Scientist: How does a small helical protein grip a site where aromatic rings sit among positive and negative charges, mostly on loops? The target is an oxidized purine nucleoside triphosphate hydrolase from the Terrabacteria group.

Target sequence: MRQATVCFLLRRHEVLLGLKKVRFGAGRYAGIGGGVEAREMPEQAALRELAEEIGVTVEEDQLQFRGEVTFLFSARPAWHQRVHIYTLTRWQGEPQESEEMRPEWFSVSALPLDRMWADAAHWLPEVLTGKTVRLECVYADDGATLSSVMAL

The starting 64-residue minibinder: GEEEFEEYLSKYDDEDMKQIARDMYELKQEGKLTDDLKEFLYDLLKDYFSDEEEFEEFWDTIKQ

Predicted structure:
Amino acid sequence: MRQATVCFLLRRHEVLLGLKKVRFGAGRYAGIGGGVEAREMPEQAALRELAEEIGVTVEEDQLQFRGEVTFLFSARPAWHQRVHIYTLTRWQGEPQESEEMRPEWFSVSALPLDRMWADAAHWLPEVLTGKTVRLECVYADDGATLSSVMAL
Amino acid sequence: GEEEFEEYLSKYDDEDMKQIARDMYELKQEGKLTDDLKEFLYDLLKDYFSDEEEFEEFWDTIKQ
């Protein structure tokens, strides 16, 4: 199964999200992250993506593990991903826009959930309160509709 | 056709990437390879391509 990471920078009552910069589609907000490469542990991938996407440097012990979301597509096992979720309250540098995304701060009480992937509404609010989650989310073939959500 | 598609895929070495491409082809045949999937698949596959343009060429080849 493919693995990926997503990181959320937290300050007081705000979370940093990134607007994905693509030339096609509407672009969605997400946490900072990406795929885990060969010979890379999830935490190493999280540190690399933070540096690449928003230019911040983070030590591994500053990551706070908040669980996993497994994305399933019925009858398409090659599309399945396990996403490791992290939060952090300390980092070096200031978040900067890159070719891949534009970072923006949001109040944790006013998340742009309608501009995120559908699964985020099922876990992001809990994660931002410091909880750890473990979910399976099944997407329909349209890539936008959730067929099911199961807590593990 | 399907024979031409498999010949196109033969230039790639990664079996997981090729299986995703076969799934995309199947969805295209069913009229279900939608633009909503394009953004998801770009995130899934972007490490196999040097840039967004290369991915778009791959997408267009399969979708046609």
């Amino acid at each position: 199964m493919r693995q990926a990471t997503v990181c959320f920078l937290l300050r007081r009552h705000e979370v940093l999200l990134g607007l994905k910069k693509v030339r096609f589609g509407a672009g969605r907000y997400a946490g900072i992250g990406g795929g885990v490469e060969a010979r890379e542990m999830p935490e190493q991938a999280a540190l690399r993506e933070l540096a690449e996407e928003i230019g911040v440097t983070v030590e591994e012990d500053q990551l706070q593990f908040r669980g996993e979301v497994t994305f399933l597509f019925s009858a398409r096992p090659a599309w399945h991903q396990r996403v490791h979720i992290y939060t952090l309250t300390r980092w070096q540098g200031e978040p900067q826009e890159s070719e891949e995304m534009r970072p923006e701060w949001f109040s944790v009480s006013a998340l742009p959930l309608d501009r995120m992937w559908a699964d985020a509404a099922h876990w992001l609010p809990e994660v931002l309160t410091g909880k750890t989650v473990r979910l399976e989310c099944v997407y329909a073939d349209d890539g936008a509709t959730l067929s099911s959500v199961m807590a593990l | 056709g399907e024979e031409e598609f498999e010949e196109y895929l033969s230039k790639y070495d990664d079996e997981d990437m090729k299986q995703i491409a076969r799934d995309m082809y199947e969805l295209k045949q069913e009229g279900k390879l939608t633009d909503d999937l394009k953004e998801f698949l770009y995130d899934l596959l972007k490490d196999y391509f040097s840039d967004e343009e290369e991915f778009e060429e791959f997408w267009d080849t399969i979708k046609q």

Colleague: All structures and outcomes here come from computation, not experiment. Each step makes swaps in the template, the best binder so far.

Scientist: Take I20->V, L37->F and E52->K. I20 touches target A78 and W79, L37 meets target D141 and D142, and E52 forms a salt bridge with target R23. Does predicted binding go down?

Colleague: Yes, sharply, and no reliable pose emerges. Placing lysine near arginine may cause repulsion, but any of the swaps could be responsible.

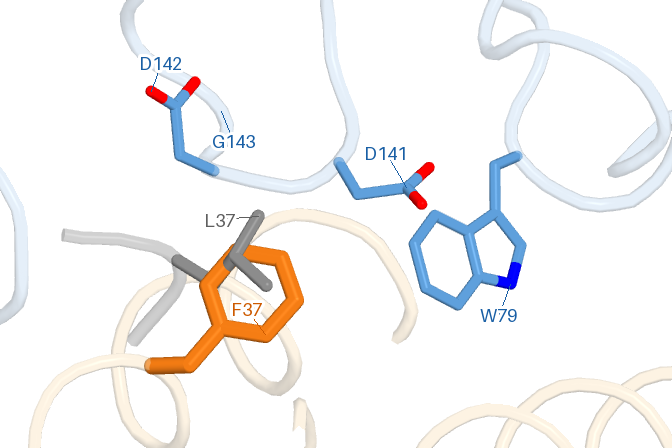
Binder L37->F is shown near target W79, D141, D142 and G143, with the old side chain gray, the new orange and the target blue. Here and below, any dashes link polar atoms that lie close in one sampled model; the discussion ignores those that don't recur across predictions.

Scientist: Suppose we make Q19->F, I20->Q and Y42->I. Q19 and I20 rest against target A78, and Y42 against target V22 and F24. Is that an upgrade?

Colleague: No, a large predicted downgrade, with the binder's placement uncertain. Losing nonpolar packing is plausible, though the effects can't be separated.

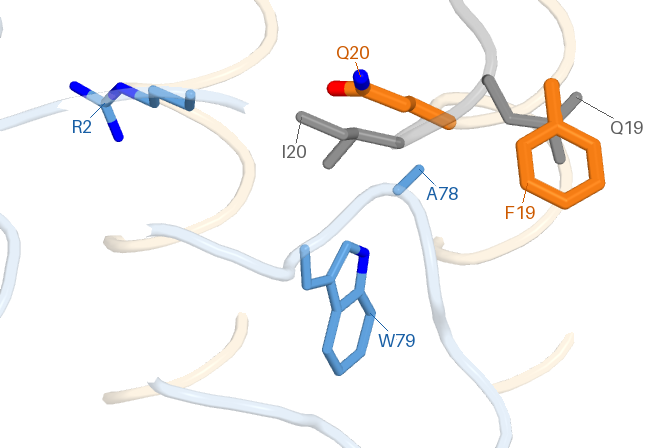
Binder I20->Q and Q19->F are shown with target R2, A78 and W79.

Scientist: K46, on helix 3, pairs with target E100 but lies near the like-charged target K20. Does K46->Q strengthen or weaken the complex?

Colleague: It weakens the modelled complex, leaving no dependable pose. The salt bridge probably matters more than the repulsion.

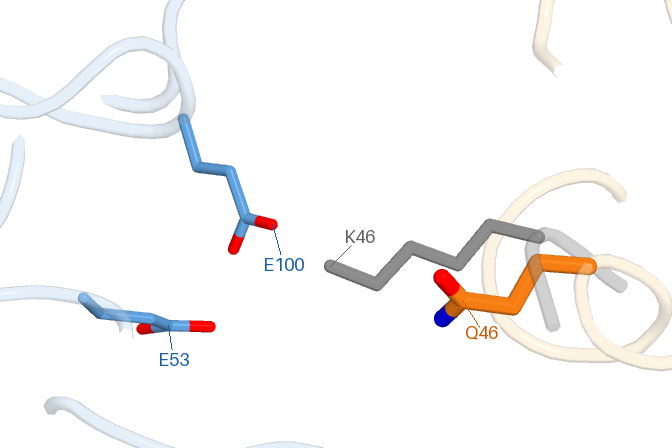
Binder K46->Q is shown with target E53 and E100.

Scientist: What verdict would you give D36->N, K38->M and K46->R, all on helix 3? The old residues respectively graze target D142, lean on target F24 and pair with target E100.

Colleague: Favourable; predicted binding rises greatly, and this becomes the template. N36 hydrogen-bonds to target R28 and the target G143 backbone, and touches target W117. M38 keeps the ring contact and R46 the salt bridge, though some packing elsewhere goes. Removing a negative charge beside an acidic loop may help, but no swap earns the credit alone.

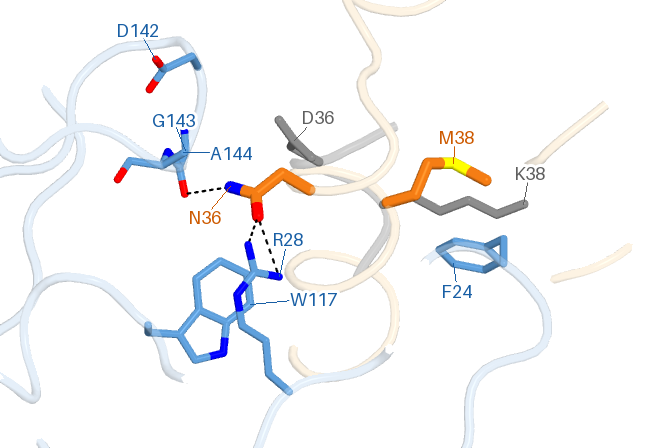
Binder D36->N and K38->M are shown with target F24, R28, W117 and D142 to A144.

Scientist: Next come D23->P, F40->L and D47->M. D23 and D47 form salt bridges with target R76 and R2 respectively, and F40 sits among target F73, W79 and W117. Does binding drop?

Colleague: Yes, it is predicted to drop. P23 and M47 still touch those arginines without pairing charges, and L40 misses target W117. Proline may also strain helix 2.

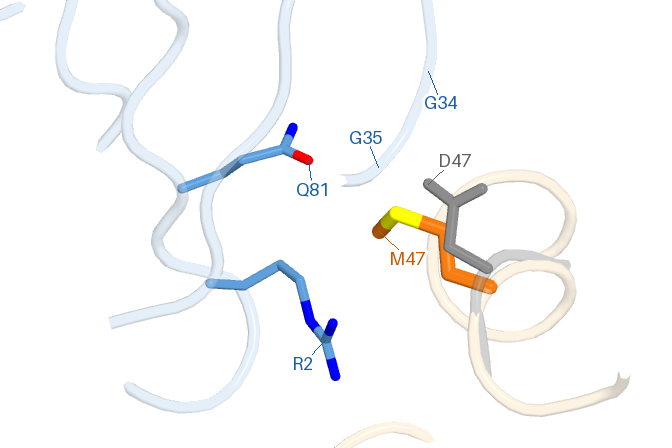
Binder D47->M is shown with target R2, G34, G35 and Q81.

Scientist: D16, on helix 2, just brushes target A78. Would D16->N be an upgrade?

Colleague: No, more of a wash in the prediction, so the template stays. N16 hydrogen-bonds to the target A78 backbone while other contacts rearrange. An added hydrogen bond need not bring a net gain.

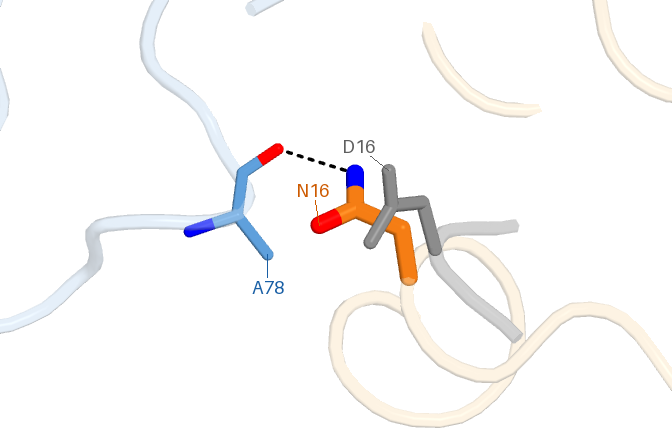
Binder D16->N is shown with target A78.

Scientist: M38 touches target F24, E39 pairs with target R28, and L41 lies against target W79. Do M38->K, E39->D and L41->H strengthen or weaken the complex?

Colleague: They weaken the predicted complex, and the binder shifts. K38 has no stable partner, D39 moves to target R23 and F24, and H41 hydrogen-bonds to target W79. Binder N36 also lets go of target R28. Aspartate may be too short to reach that arginine, though it isn't tested alone.

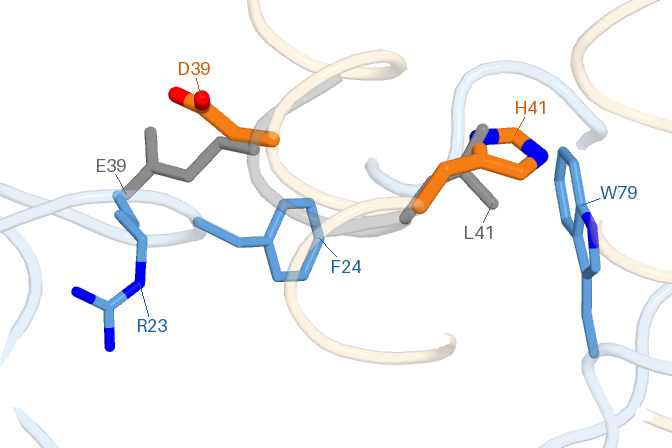
Binder E39->D and L41->H are shown with target R23, F24 and W79, the old binder overlaid on the new pose.

Scientist: What is the verdict on F40->P, replacing the helix 3 ring that contacts target F73, W79 and W117?

Colleague: Unfavourable; computed binding goes down. P40 reaches only target W117. As with leucine, the smaller side chain probably can't span the aromatic cluster, and proline may distort the helix.

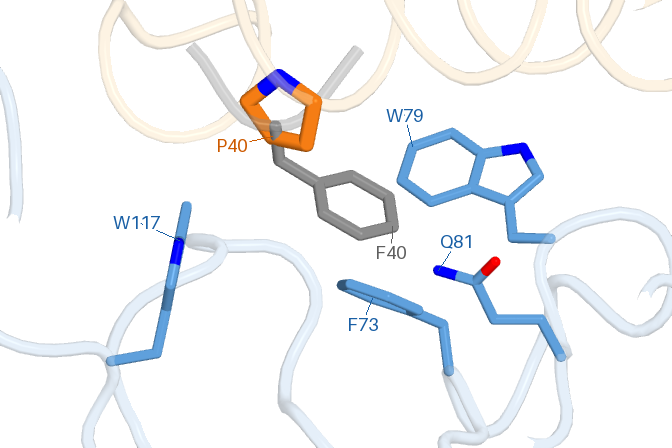
Binder F40->P is shown with target F73, W79, Q81 and W117.

Scientist: Y48, on helix 3, rests on target R2. After Y48->R, does binding fall?

Colleague: No, predicted binding stays about level, and the template is unchanged. R48 finds no lasting contact, suggesting that the tyrosine contributes little.

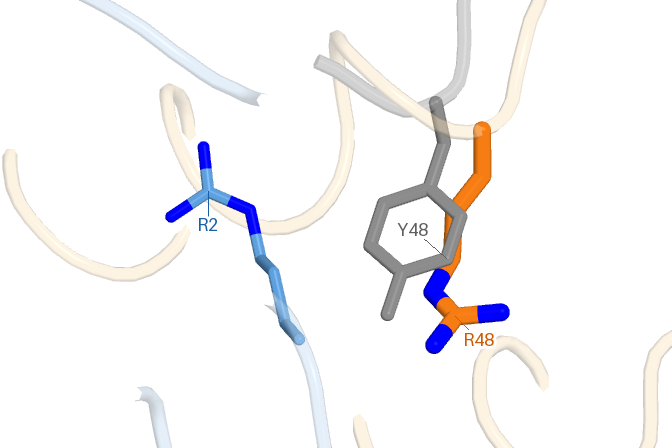
Binder Y48->R is shown with target R2.

Scientist: Suppose we make L44->K on helix 3, where leucine touches target W79. Is that an upgrade?

Colleague: No, a predicted wash, so leucine stays. K44 still lies against target W79, hydrogen-bonding to its backbone and to target Q81. Lysine's hydrocarbon stem probably stands in for leucine.

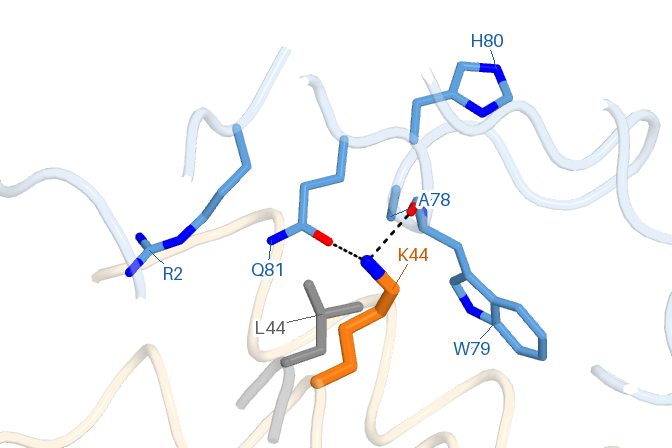
Binder L44->K is shown with target R2 and A78 to Q81.

Scientist: D23 pairs with target R76, L41 touches target W79, and D43 pairs with target K20. Do D23->L, L41->F and D43->A strengthen or weaken the complex?

Colleague: They greatly weaken it in the model, and no trustworthy pose remains. Removing both acids is a likely cause, though the bulkier F41 could contribute.

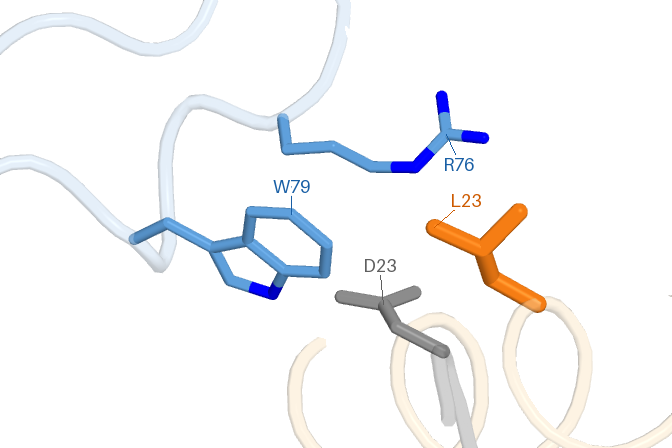
Binder D23->L is shown with target R76 and W79.

Scientist: And your verdict on D23->N alone? Besides pairing with target R76, the aspartate hydrogen-bonds to target W79.

Colleague: Unfavourable; predicted binding falls steeply. N23 keeps the hydrogen bond but loses target R76, and binder E26 loses its salt bridge to that arginine too. Since asparagine is nearly the same size, charge seems decisive, consistent with the proline and leucine steps.

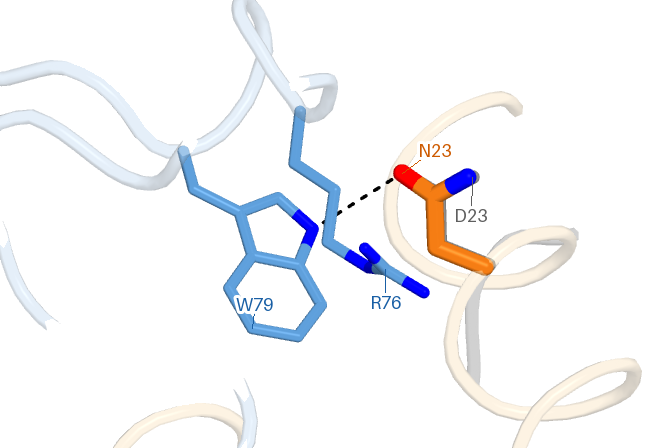
Binder D23->N is shown with target R76 and W79.

Scientist: L9, on helix 1, makes no consistent target contact. Does L9->A lower binding?

Colleague: No, expected binding stays roughly level, and the swap isn't kept. A9 is also away from the interface, which probably explains it.

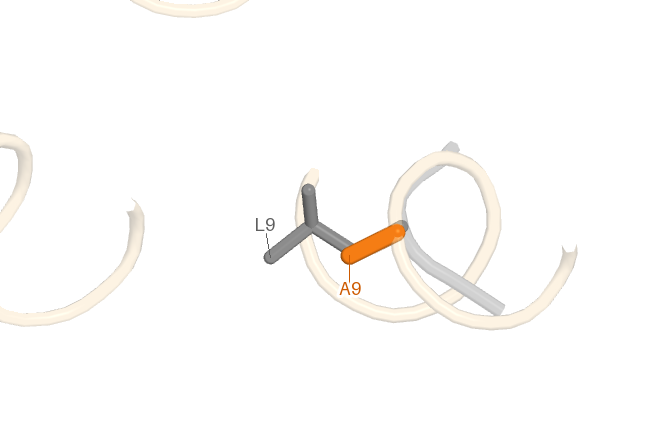
Binder L9->A is shown with no target residue near enough to draw.

Scientist: In this template, E52 on helix 4 sits near another acid, target E100. Would E52->Q be an upgrade?

Colleague: No, the prediction is a wash, and glutamate stays. Q52 has no regular partner, and any repulsion it relieves seems minor.

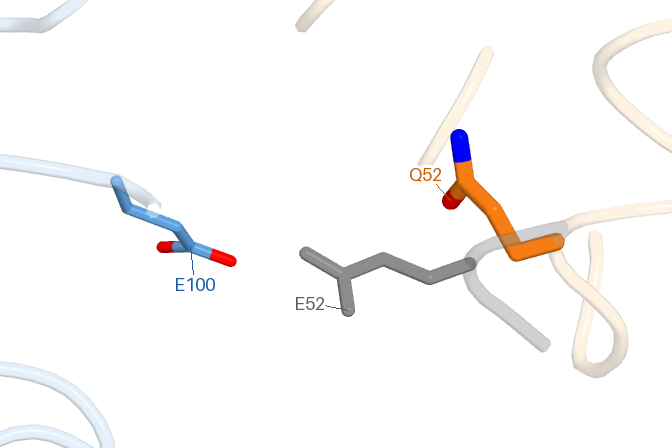
Binder E52->Q is shown with target E100.

Scientist: N36 hydrogen-bonds to target R28 and G143, M38 touches target F24, and L44 touches target W79. Do N36->E, M38->F and L44->W strengthen or weaken the complex?

Colleague: They weaken the modelled complex severely. E36 pairs with target R28 but loses target G143 and W117, F38 has no stable contact, and W44 spreads across target R2 and W79 to Q81. Restoring an acid at binder position 36 or adding bulk may disturb the fit.

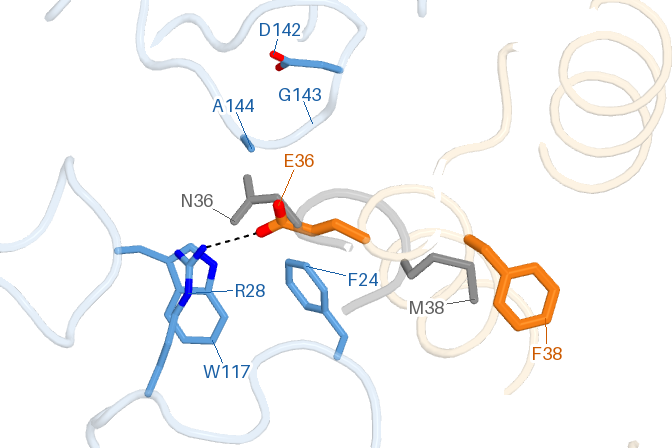
Binder N36->E and M38->F are shown with target F24, R28, W117 and D142 to A144.

Scientist: L27, on helix 2, lies against target R76 and W79. What verdict does L27->V get?

Colleague: Favourable; predicted binding goes up, making this the template. V27 keeps both partners. Binder I20 gains packing and a backbone hydrogen bond with target W79, and binder T34 bonds to the target D142 backbone, while binder D23 and N36 give up some hydrogen bonding. The smaller valine may let the helix settle differently, but its own contacts don't explain the gain.

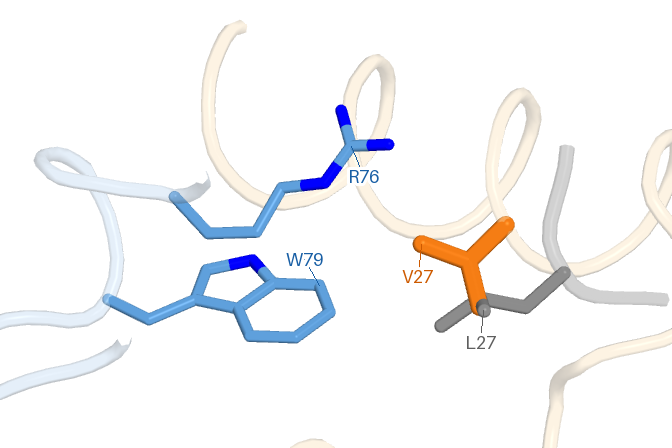
Binder L27->V is shown with target R76 and W79.

Scientist: Which design is best overall?

Colleague: The one carrying L27->V, D36->N, K38->M and K46->R, which has a confidently modelled interface and is predicted to bind far better than the start.

Its sequence: GEEEFEEYLSKYDDEDMKQIARDMYEVKQEGKLTDNLMEFLYDLLRDYFSDEEEFEEFWDTIKQ

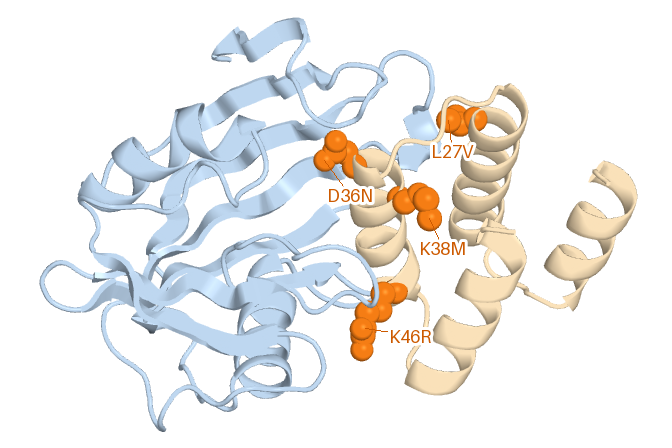
The final complex is shown with the target pale blue, the binder pale orange and the changed side chains as orange spheres.

Scientist: So what does this target want from a binder?

Colleague: The predictions favour nonpolar packing bordered by acids. On the binder, F40 spans target F73, W79 and W117, while I20, L41, L44 and a compact V27 gather around target W79. Binder M38 and Y42 cover target F24.

The best-supported charge is binder D23, facing target R76 alongside binder E26. Binder E39, D43 and D47 pair with target R28, K20 and R2 respectively, though they are only changed in combinations. Neutral N36 is favoured together with M38 and R46. A positive charge at binder position 46 looks useful, although its salt bridge is absent from the final model.

Binder positions 9, 16, 48 and 52 tolerate the single swaps tried, as does 44 with lysine. The predictions argue against neutralizing binder D23, putting proline in place of F40, or combining swaps that strip salt bridges from the target's basic residues.